Designing a minibinder against a PBDC1 homolog

The site on this target, a PBDC1 homolog from Dikarya, posed a mixed chemical problem. A binder had to cover a patch of aromatic and aliphatic side chains while accommodating the glutamates and lysines around it, which are costly to strip of water without a polar partner.

Target sequence: MSVPNTFDPENAQNLEDMEKQFAVKAVQQMTTYWSLLETRRGSSLRLTKMDDEIYEHFMETFPEFDPAATINEDEMKSKAGKERWRSFLMAYDKKVEDYNFGTLLRANPKFEYGEKETIFSVRMQFYAIEIARNRAGLNDWVYERAHPGEKKDSS

Starting 87-residue binder: ESLEEKVEKTKEKAVKNKTPENIIEFLKFIIKLVKENPKYFPKYIKKNLRYALKVVKSKKMTPEQKKDLLIFLIAILKELKSVIKDQ

Here is the predicted structure of the unmutated complex.
Amino acid sequence: MSVPNTFDPENAQNLEDMEKQFAVKAVQQMTTYWSLLETRRGSSLRLTKMDDEIYEHFMETFPEFDPAATINEDEMKSKAGKERWRSFLMAYDKKVEDYNFGTLLRANPKFEYGEKETIFSVRMQFYAIEIARNRAGLNDWVYERAHPGEKKDSS
Amino acid sequence: ESLEEKVEKTKEKAVKNKTPENIIEFLKFIIKLVKENPKYFPKYIKKNLRYALKVVKSKKMTPEQKKDLLIFLIAILKELKSVIKDQ
């Protein structure tokens, strides 16, 4: 069975299964994404079919964003920060599957996922930030660490 | 001792020693905090946390799965603190 028990609106047990899958889904996304970064350089990854649109929109909406910097979580989750991000993410309703679901985001591209370094975020925040990090080459170290012989060839 | 202080103590304990028992204690306090703030948390969050509790109790988790669950729980706790502070 390659597909988990997915949403079936005709069955109340399926609704409860979907709720369980949300928590599992965030952890699975974290581990799947990390595995992808270990398998391919982030600079060569596509995260969505809309990466170019997301990136351009992100740069226009948050021109001050520095993909190398540590995210200020207090600012991101402030009243003003949440409203600004909500405005951004609303553009992707009906365009990106699960655009507003909970997702786990590293505070800085030099960190692994860790207890102190992980932010609970929304999927569109994850895409915007990780696309920017990947295009800047800031996640490539994950691949290079997993493939030490190839690092010298790419410098 | 306040609920928030208890949550911080159980978090530190679970991070230091990732036994199922320590993780269960931490998770139970997170669930209690979510229940006390129902206005700010959709029902699926509480259901997901209760499912996580069942999984930890099964004692079938690998060390890496326990680490990943703690990362998730700590991220949720930080969100809880942000919501409570804004009240």

The starting design faced the site mainly with helices 3 and 4. All structures and shifts in binding described here came from computation, and none was checked by experiment. Each variant was made from, and compared with, the best design up to that point, called the reference. Residues belong to the binder unless labelled as the target's.

The first mutation, K47->Y, replaced a helix 3 lysine that had no steady contact with the target. Predicted affinity was essentially unchanged, and the starting design remained the reference. The tyrosine found no lasting partner either, which probably explains the indifference.

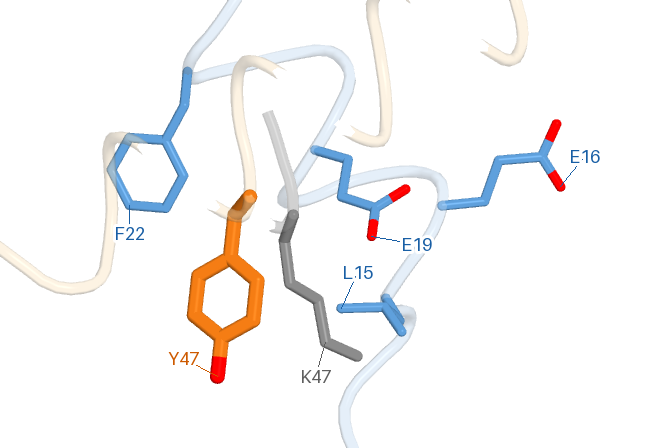
K47->Y, with the old side chain in gray, the new one in orange, and target L15, E16, E19 and F22 in blue. Only one of the repeated predictions is pictured each time, with dashes for its possible hydrogen bonds; the discussion ignores those that don't recur across predictions.

F72->H changed a helix 4 ring that lay against target A23, A26, V27, L104 and F120. The calculation disfavored it, and F72 stayed. The variant could not be placed reliably on the target, but a smaller, polar imidazole is plausibly a poor match for such nonpolar surroundings.

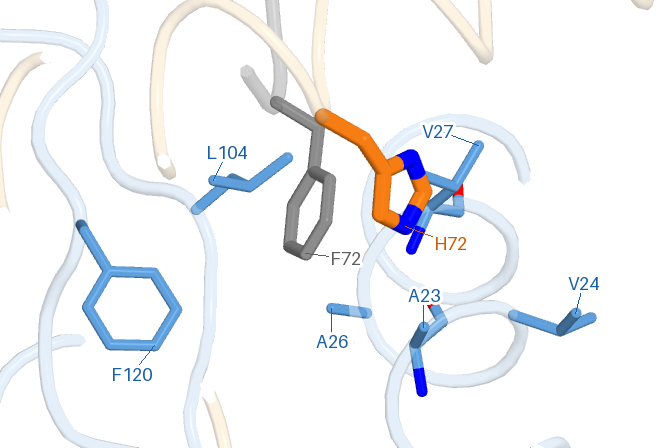
F72->H, overlaid on the reference pose, among target A23, A26, V27, L104 and F120.

Further along helix 4, E79->V removed a glutamate that formed a salt bridge with target K77 and rested on target F120. Predicted affinity decreased, so the mutation was dropped. No dependable pose emerged, although valine clearly lacks the charge to pair with a lysine.

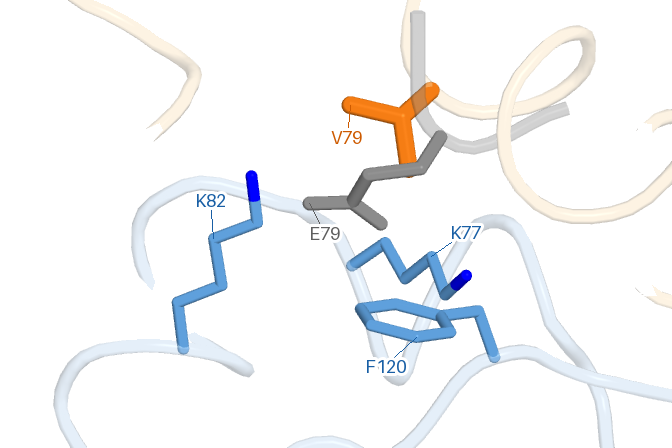
E79->V, overlaid on the reference pose, beside target K77, K82 and F120.

F72->V/I74->K/D86->W altered the ring on the nonpolar patch, an isoleucine lying against target E115, and an aspartate that only grazed target K77 and K82. This variant was expected to be a weaker binder and was set aside. Its geometry was uncertain. Shrinking F72 was a likely cost, though inseparable from the other mutations.

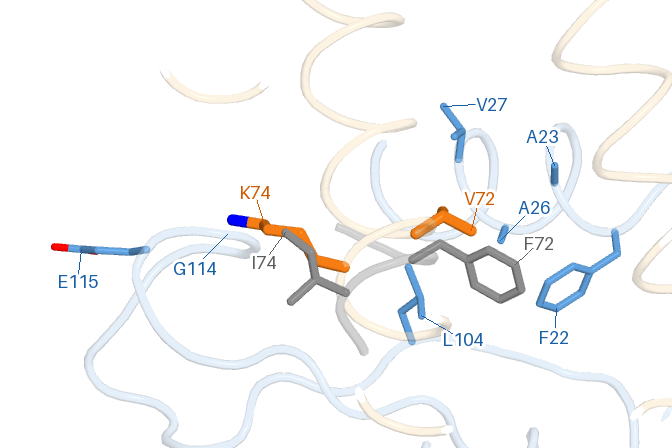
F72->V and I74->K with target F22, A23, A26, V27, L104 and E115.

K78->M replaced a helix 4 lysine that lay along target E73, paired with its charge, and hydrogen-bonded to the backbone of target T118. Predicted affinity was lower, and the reference stood. The new contacts were unresolved. Methionine keeps a long chain but offers neither a charge nor a hydrogen-bond donor, suggesting that the polar tip mattered.

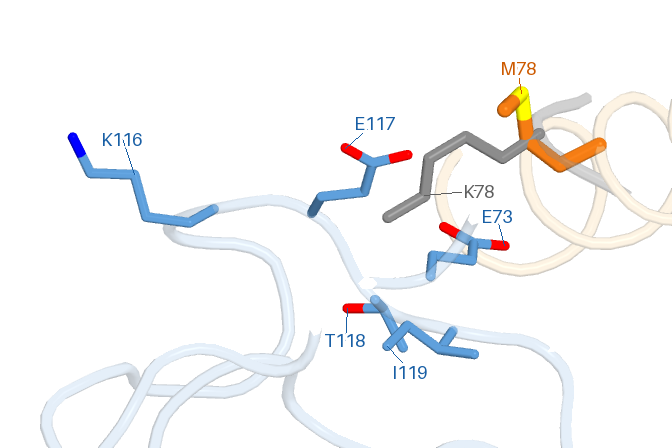
K78->M near target E73, T118 and I119.

In K47->L/K67->Q/I71->G, neither original lysine had a steady partner, whereas I71 on helix 4 covered target G114, E115 and T118. The combination was disfavored by the calculation and discarded. It gave no trustworthy pose. Glycine removes side-chain packing and tends to loosen helices, but its share of the loss was not isolated.

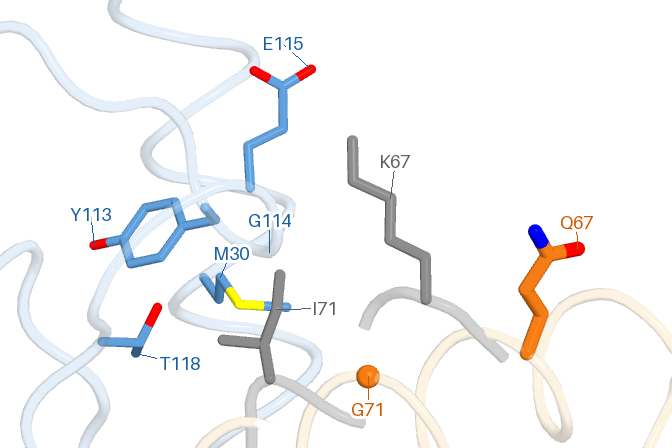
I71->G and K67->Q with target M30, Y113, G114, E115 and T118.

K47->N/I71->G/A75->Y combined the same glycine with changes to the unengaged K47 and to A75, a helix 4 alanine seated on target F120. Predicted affinity fell, and none of these mutations was kept. With the binding mode undetermined, lost packing at position 71 and crowding at position 75 were both possible causes.

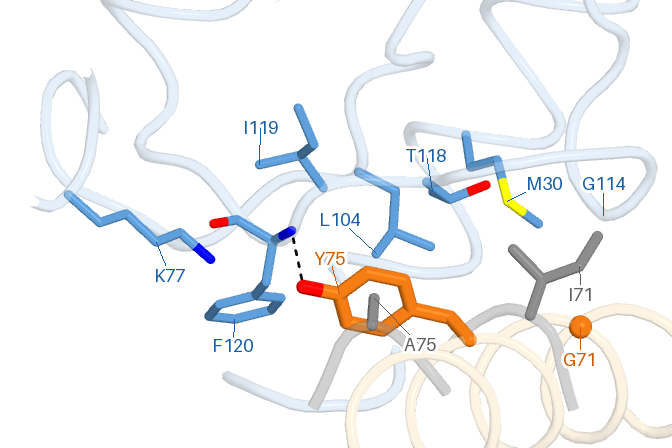
A75->Y and I71->G with target L104, G114, T118, I119 and F120.

N48->M/D68->M/I74->N changed a helix 3 asparagine touching target F22 and A23, a helix 4 aspartate against target M30, and the isoleucine beside target E115. The calculation favored the existing reference. The variant had no reliable placement, so contacts could not show which mutation was responsible.

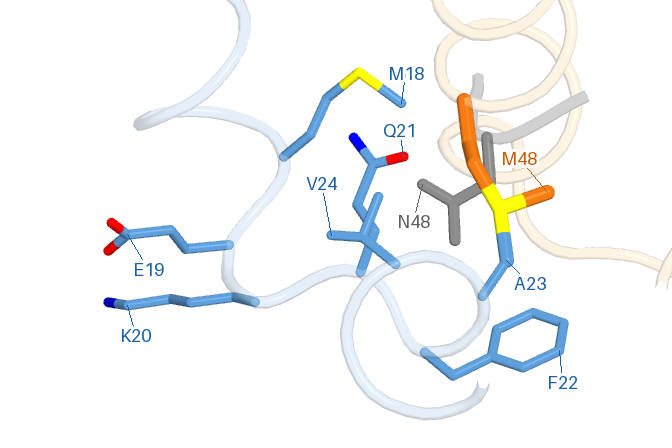
N48->M near target E19, K20, F22, A23 and V24.

K67->Y put an aromatic ring on helix 4 where the lysine had made no persistent target contact. The result was expected to bind more weakly, and K67 was retained. No clear pose was obtained, and the earlier contacts did not explain the loss.

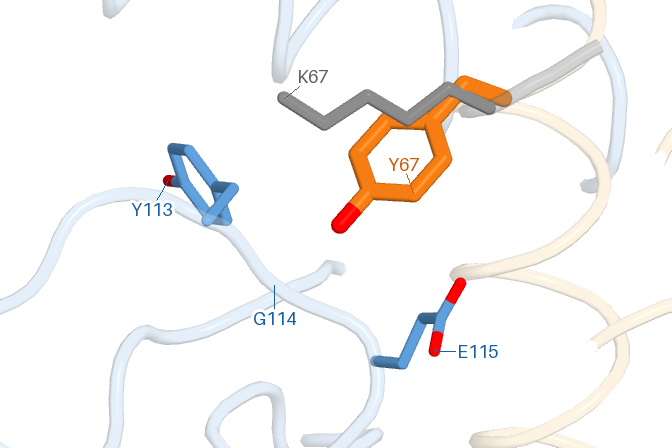
K67->Y beside target Y113, G114 and E115.

A75->R exchanged the methyl group resting on target F120 for a long, charged chain. Predicted affinity decreased, leaving the reference as it was. The complex was poorly defined, but arginine may simply have been too large for a spot where the helix approached the target closely.

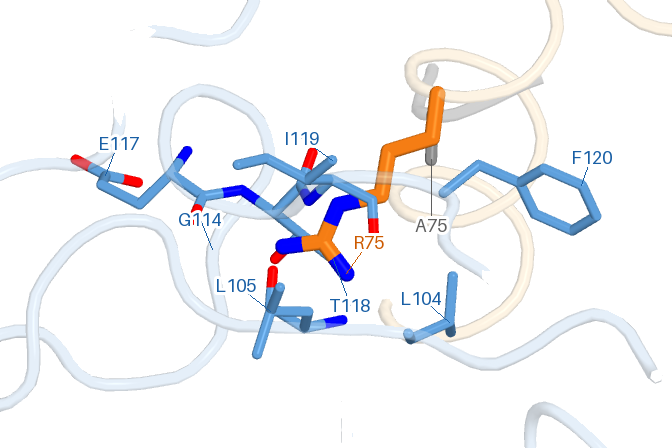
A75->R, overlaid on the reference pose, with target L104, T118, I119 and F120.

A75->Q placed a neutral amide at the same contact with target F120. It too was disfavored by the calculation and dropped, again without a credible pose. Since glutamine and arginine both fared worse than alanine, bulk or buried polarity seemed a better explanation than positive charge alone.

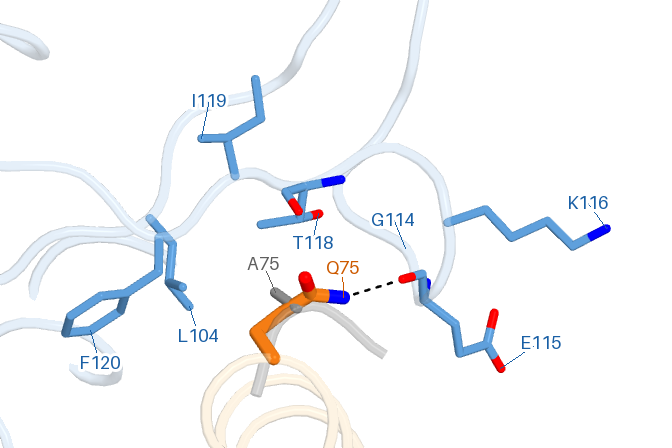
A75->Q with target L104, G114, T118, I119 and F120.

K78->R kept the charge of the lysine that engaged target E73 and the backbone of target T118. Predicted affinity increased greatly, and this variant became the reference. Arginine preserved the salt bridge and the hydrogen bond and also reached the backbone of target E115, while S82 came to rest on target K77. Its broad guanidinium group probably served a carboxylate and backbone carbonyls together more easily than lysine could, something methionine could not do at all.

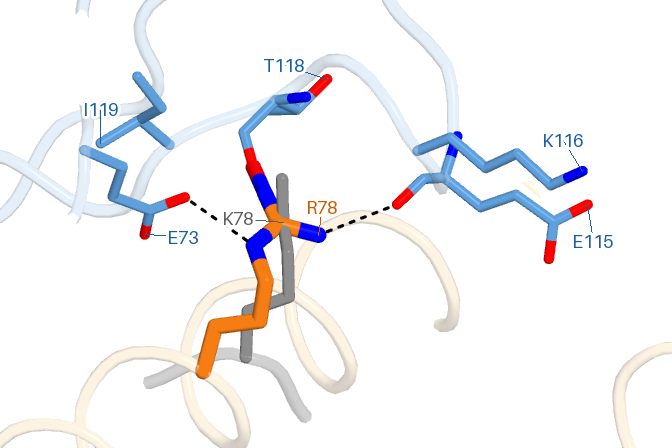
K78->R with target E73, E115, K116, T118 and I119.

On that background, I76->L swapped one isomer for another at a helix 4 contact with target F120. The calculation favored the change, and L76 joined R78 in the reference. Leucine still touched target F120. Elsewhere, N48 gained a hydrogen bond to the backbone of target A23, and R78 settled against target E73 while losing its bond to the backbone of target E115, which was thus apparently dispensable. Leucine's different branching and greater helix propensity may have let the helix seat better.

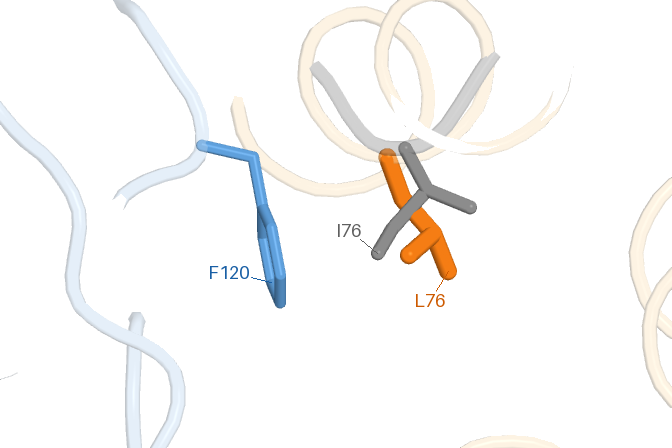
I76->L beside target F120.

N48->G/L80->I/Q87->N removed an asparagine that by then hydrogen-bonded to the backbone of target F22 and A23 and leaned on the latter. Neither L80 on helix 4 nor the terminal Q87 had a steady contact. Predicted affinity was higher, and all three mutations were carried forward. G48 only brushed target E19, F22 and A23, and Y51 left target A23, but I45 gained packing against target F22, as did F72 against target F22 and A23. Removing the side chain may have let these nonpolar surfaces close together, though no variant separated the glycine from its companions.

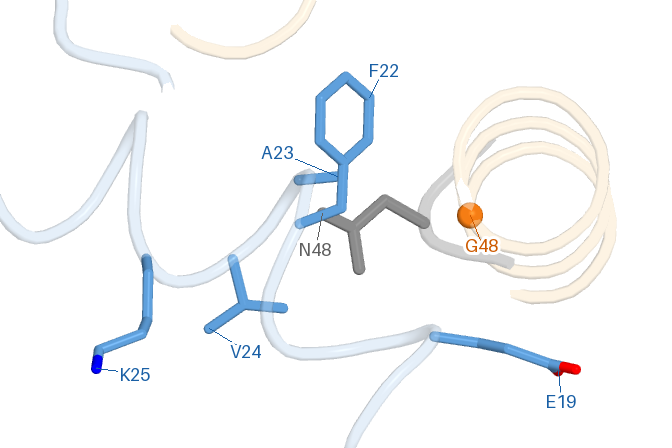
N48->G with target E19, F22, A23, V24 and K25.

I45->F/L76->Q/S82->D changed a helix 3 isoleucine on target F22, the leucine now spanning target F22 and F120, and the serine against target K77. This variant was expected to be a far weaker binder and was rejected. F45 still met target F22, but Q76 kept only target F120, D82 scarcely reached target K77, and A75 lost contact with target I119. A polar amide between aromatic rings was a plausible cost, and the new aspartate formed no salt bridge in return. The individual contributions remained unknown.

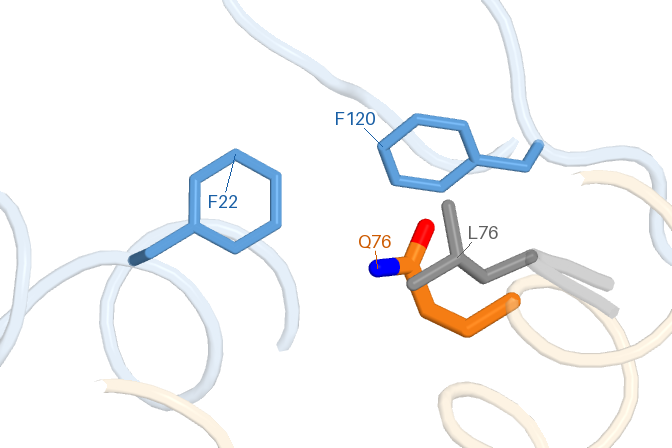
L76->Q with target F22 and F120.

K47->R/L70->H/F72->I replaced a lysine that now formed a salt bridge with target E19, a helix 4 leucine in marginal contact with target E115, and the ring lying across target F22, A23, A26, V27, L104 and F120. Predicted affinity dropped sharply, and the reference was unchanged. No pose could be trusted. The result agreed with the earlier losses on replacing F72, although the other mutations may have contributed.

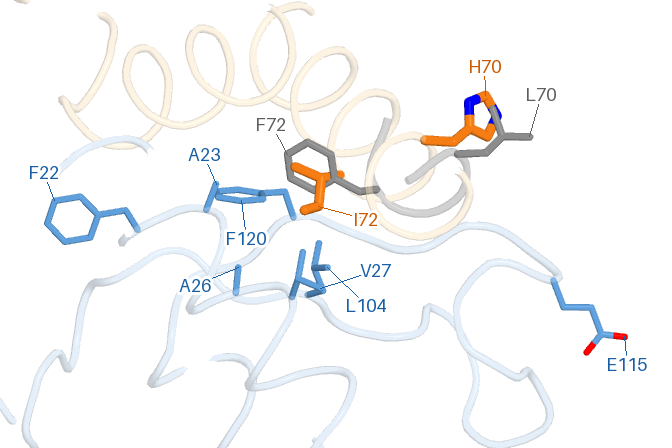
F72->I and L70->H with target F22, A23, A26, V27, L104, E115 and F120.

E79->I substituted a branched hydrocarbon for the glutamate that paired with target K77 and touched target F120. The calculation strongly disfavored it, so E79 stayed. The bound arrangement was uncertain. As with valine, the likely costs were the lost salt bridge and a beta-branched side chain less suited to a helix.

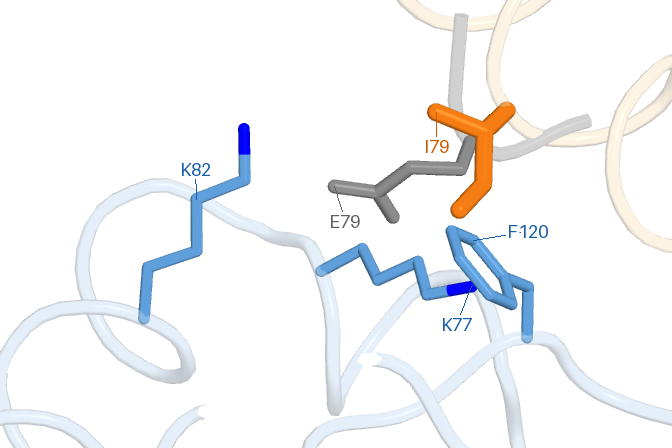
E79->I near target K77, K82 and F120.

R78->K restored the original lysine where arginine lay against target E73, paired with its charge and bonded to the backbone of target T118. Predicted affinity was lower, and R78 was kept. Lysine made the same contacts, so these alone did not explain the difference. Better hydrogen-bond geometry was a possible reason why arginine was preferred in both backgrounds.

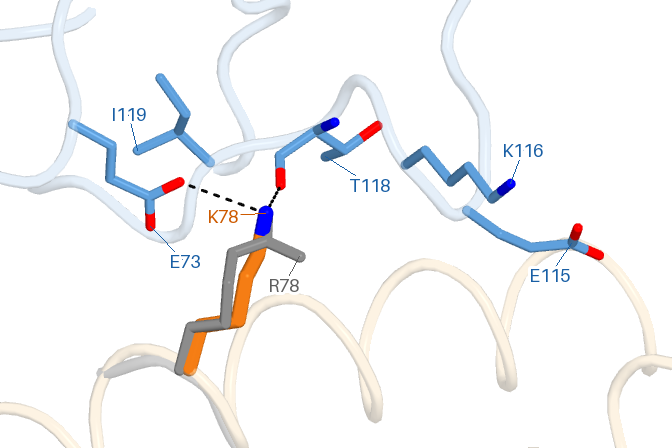
R78->K with target E73, E115, K116, T118 and I119.

The best design overall carried N48->G/I76->L/K78->R/L80->I/Q87->N. Its predicted affinity was far higher than that of the starting design, and its interface was modelled with confidence.

Final sequence: ESLEEKVEKTKEKAVKNKTPENIIEFLKFIIKLVKENPKYFPKYIKKGLRYALKVVKSKKMTPEQKKDLLIFLIALLREIKSVIKDN

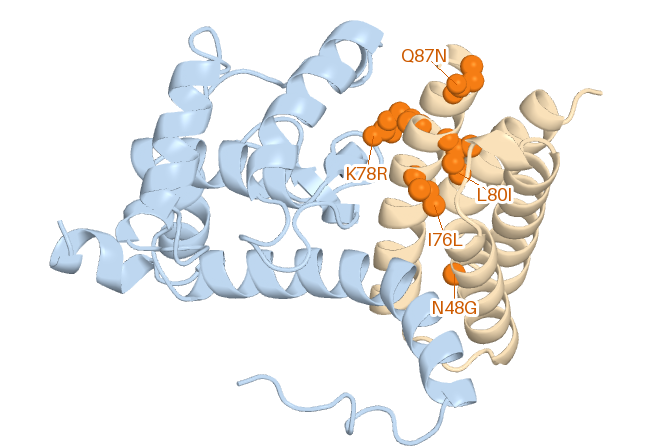
The final complex, with the target in pale blue, the binder in pale orange, and side chains that differ from the start as orange spheres.

Against this target, the predictions favor a closely fitted nonpolar face on helix 4. They call for phenylalanine at position 72 on the patch around target A26, L104 and F120, a small alanine at 75 against target T118 to F120, and leucine at 76 across target F22 and F120. Isoleucine at 71 and glycine at 48 also appear suitable, though both were tested only in combinations.

Around that face, the predictions favor complementary charges, above all arginine at 78 for target E73 and the backbone of target T118, and glutamate at 79 for target K77. The final model also paired K18 with target E115, K47 with target E19, and D86 with target K82, but the value of those salt bridges was not isolated. The calculations argue against smaller or polar replacements for F72, large polar side chains at 75, nonpolar residues at 78 or 79, and tyrosine at 67.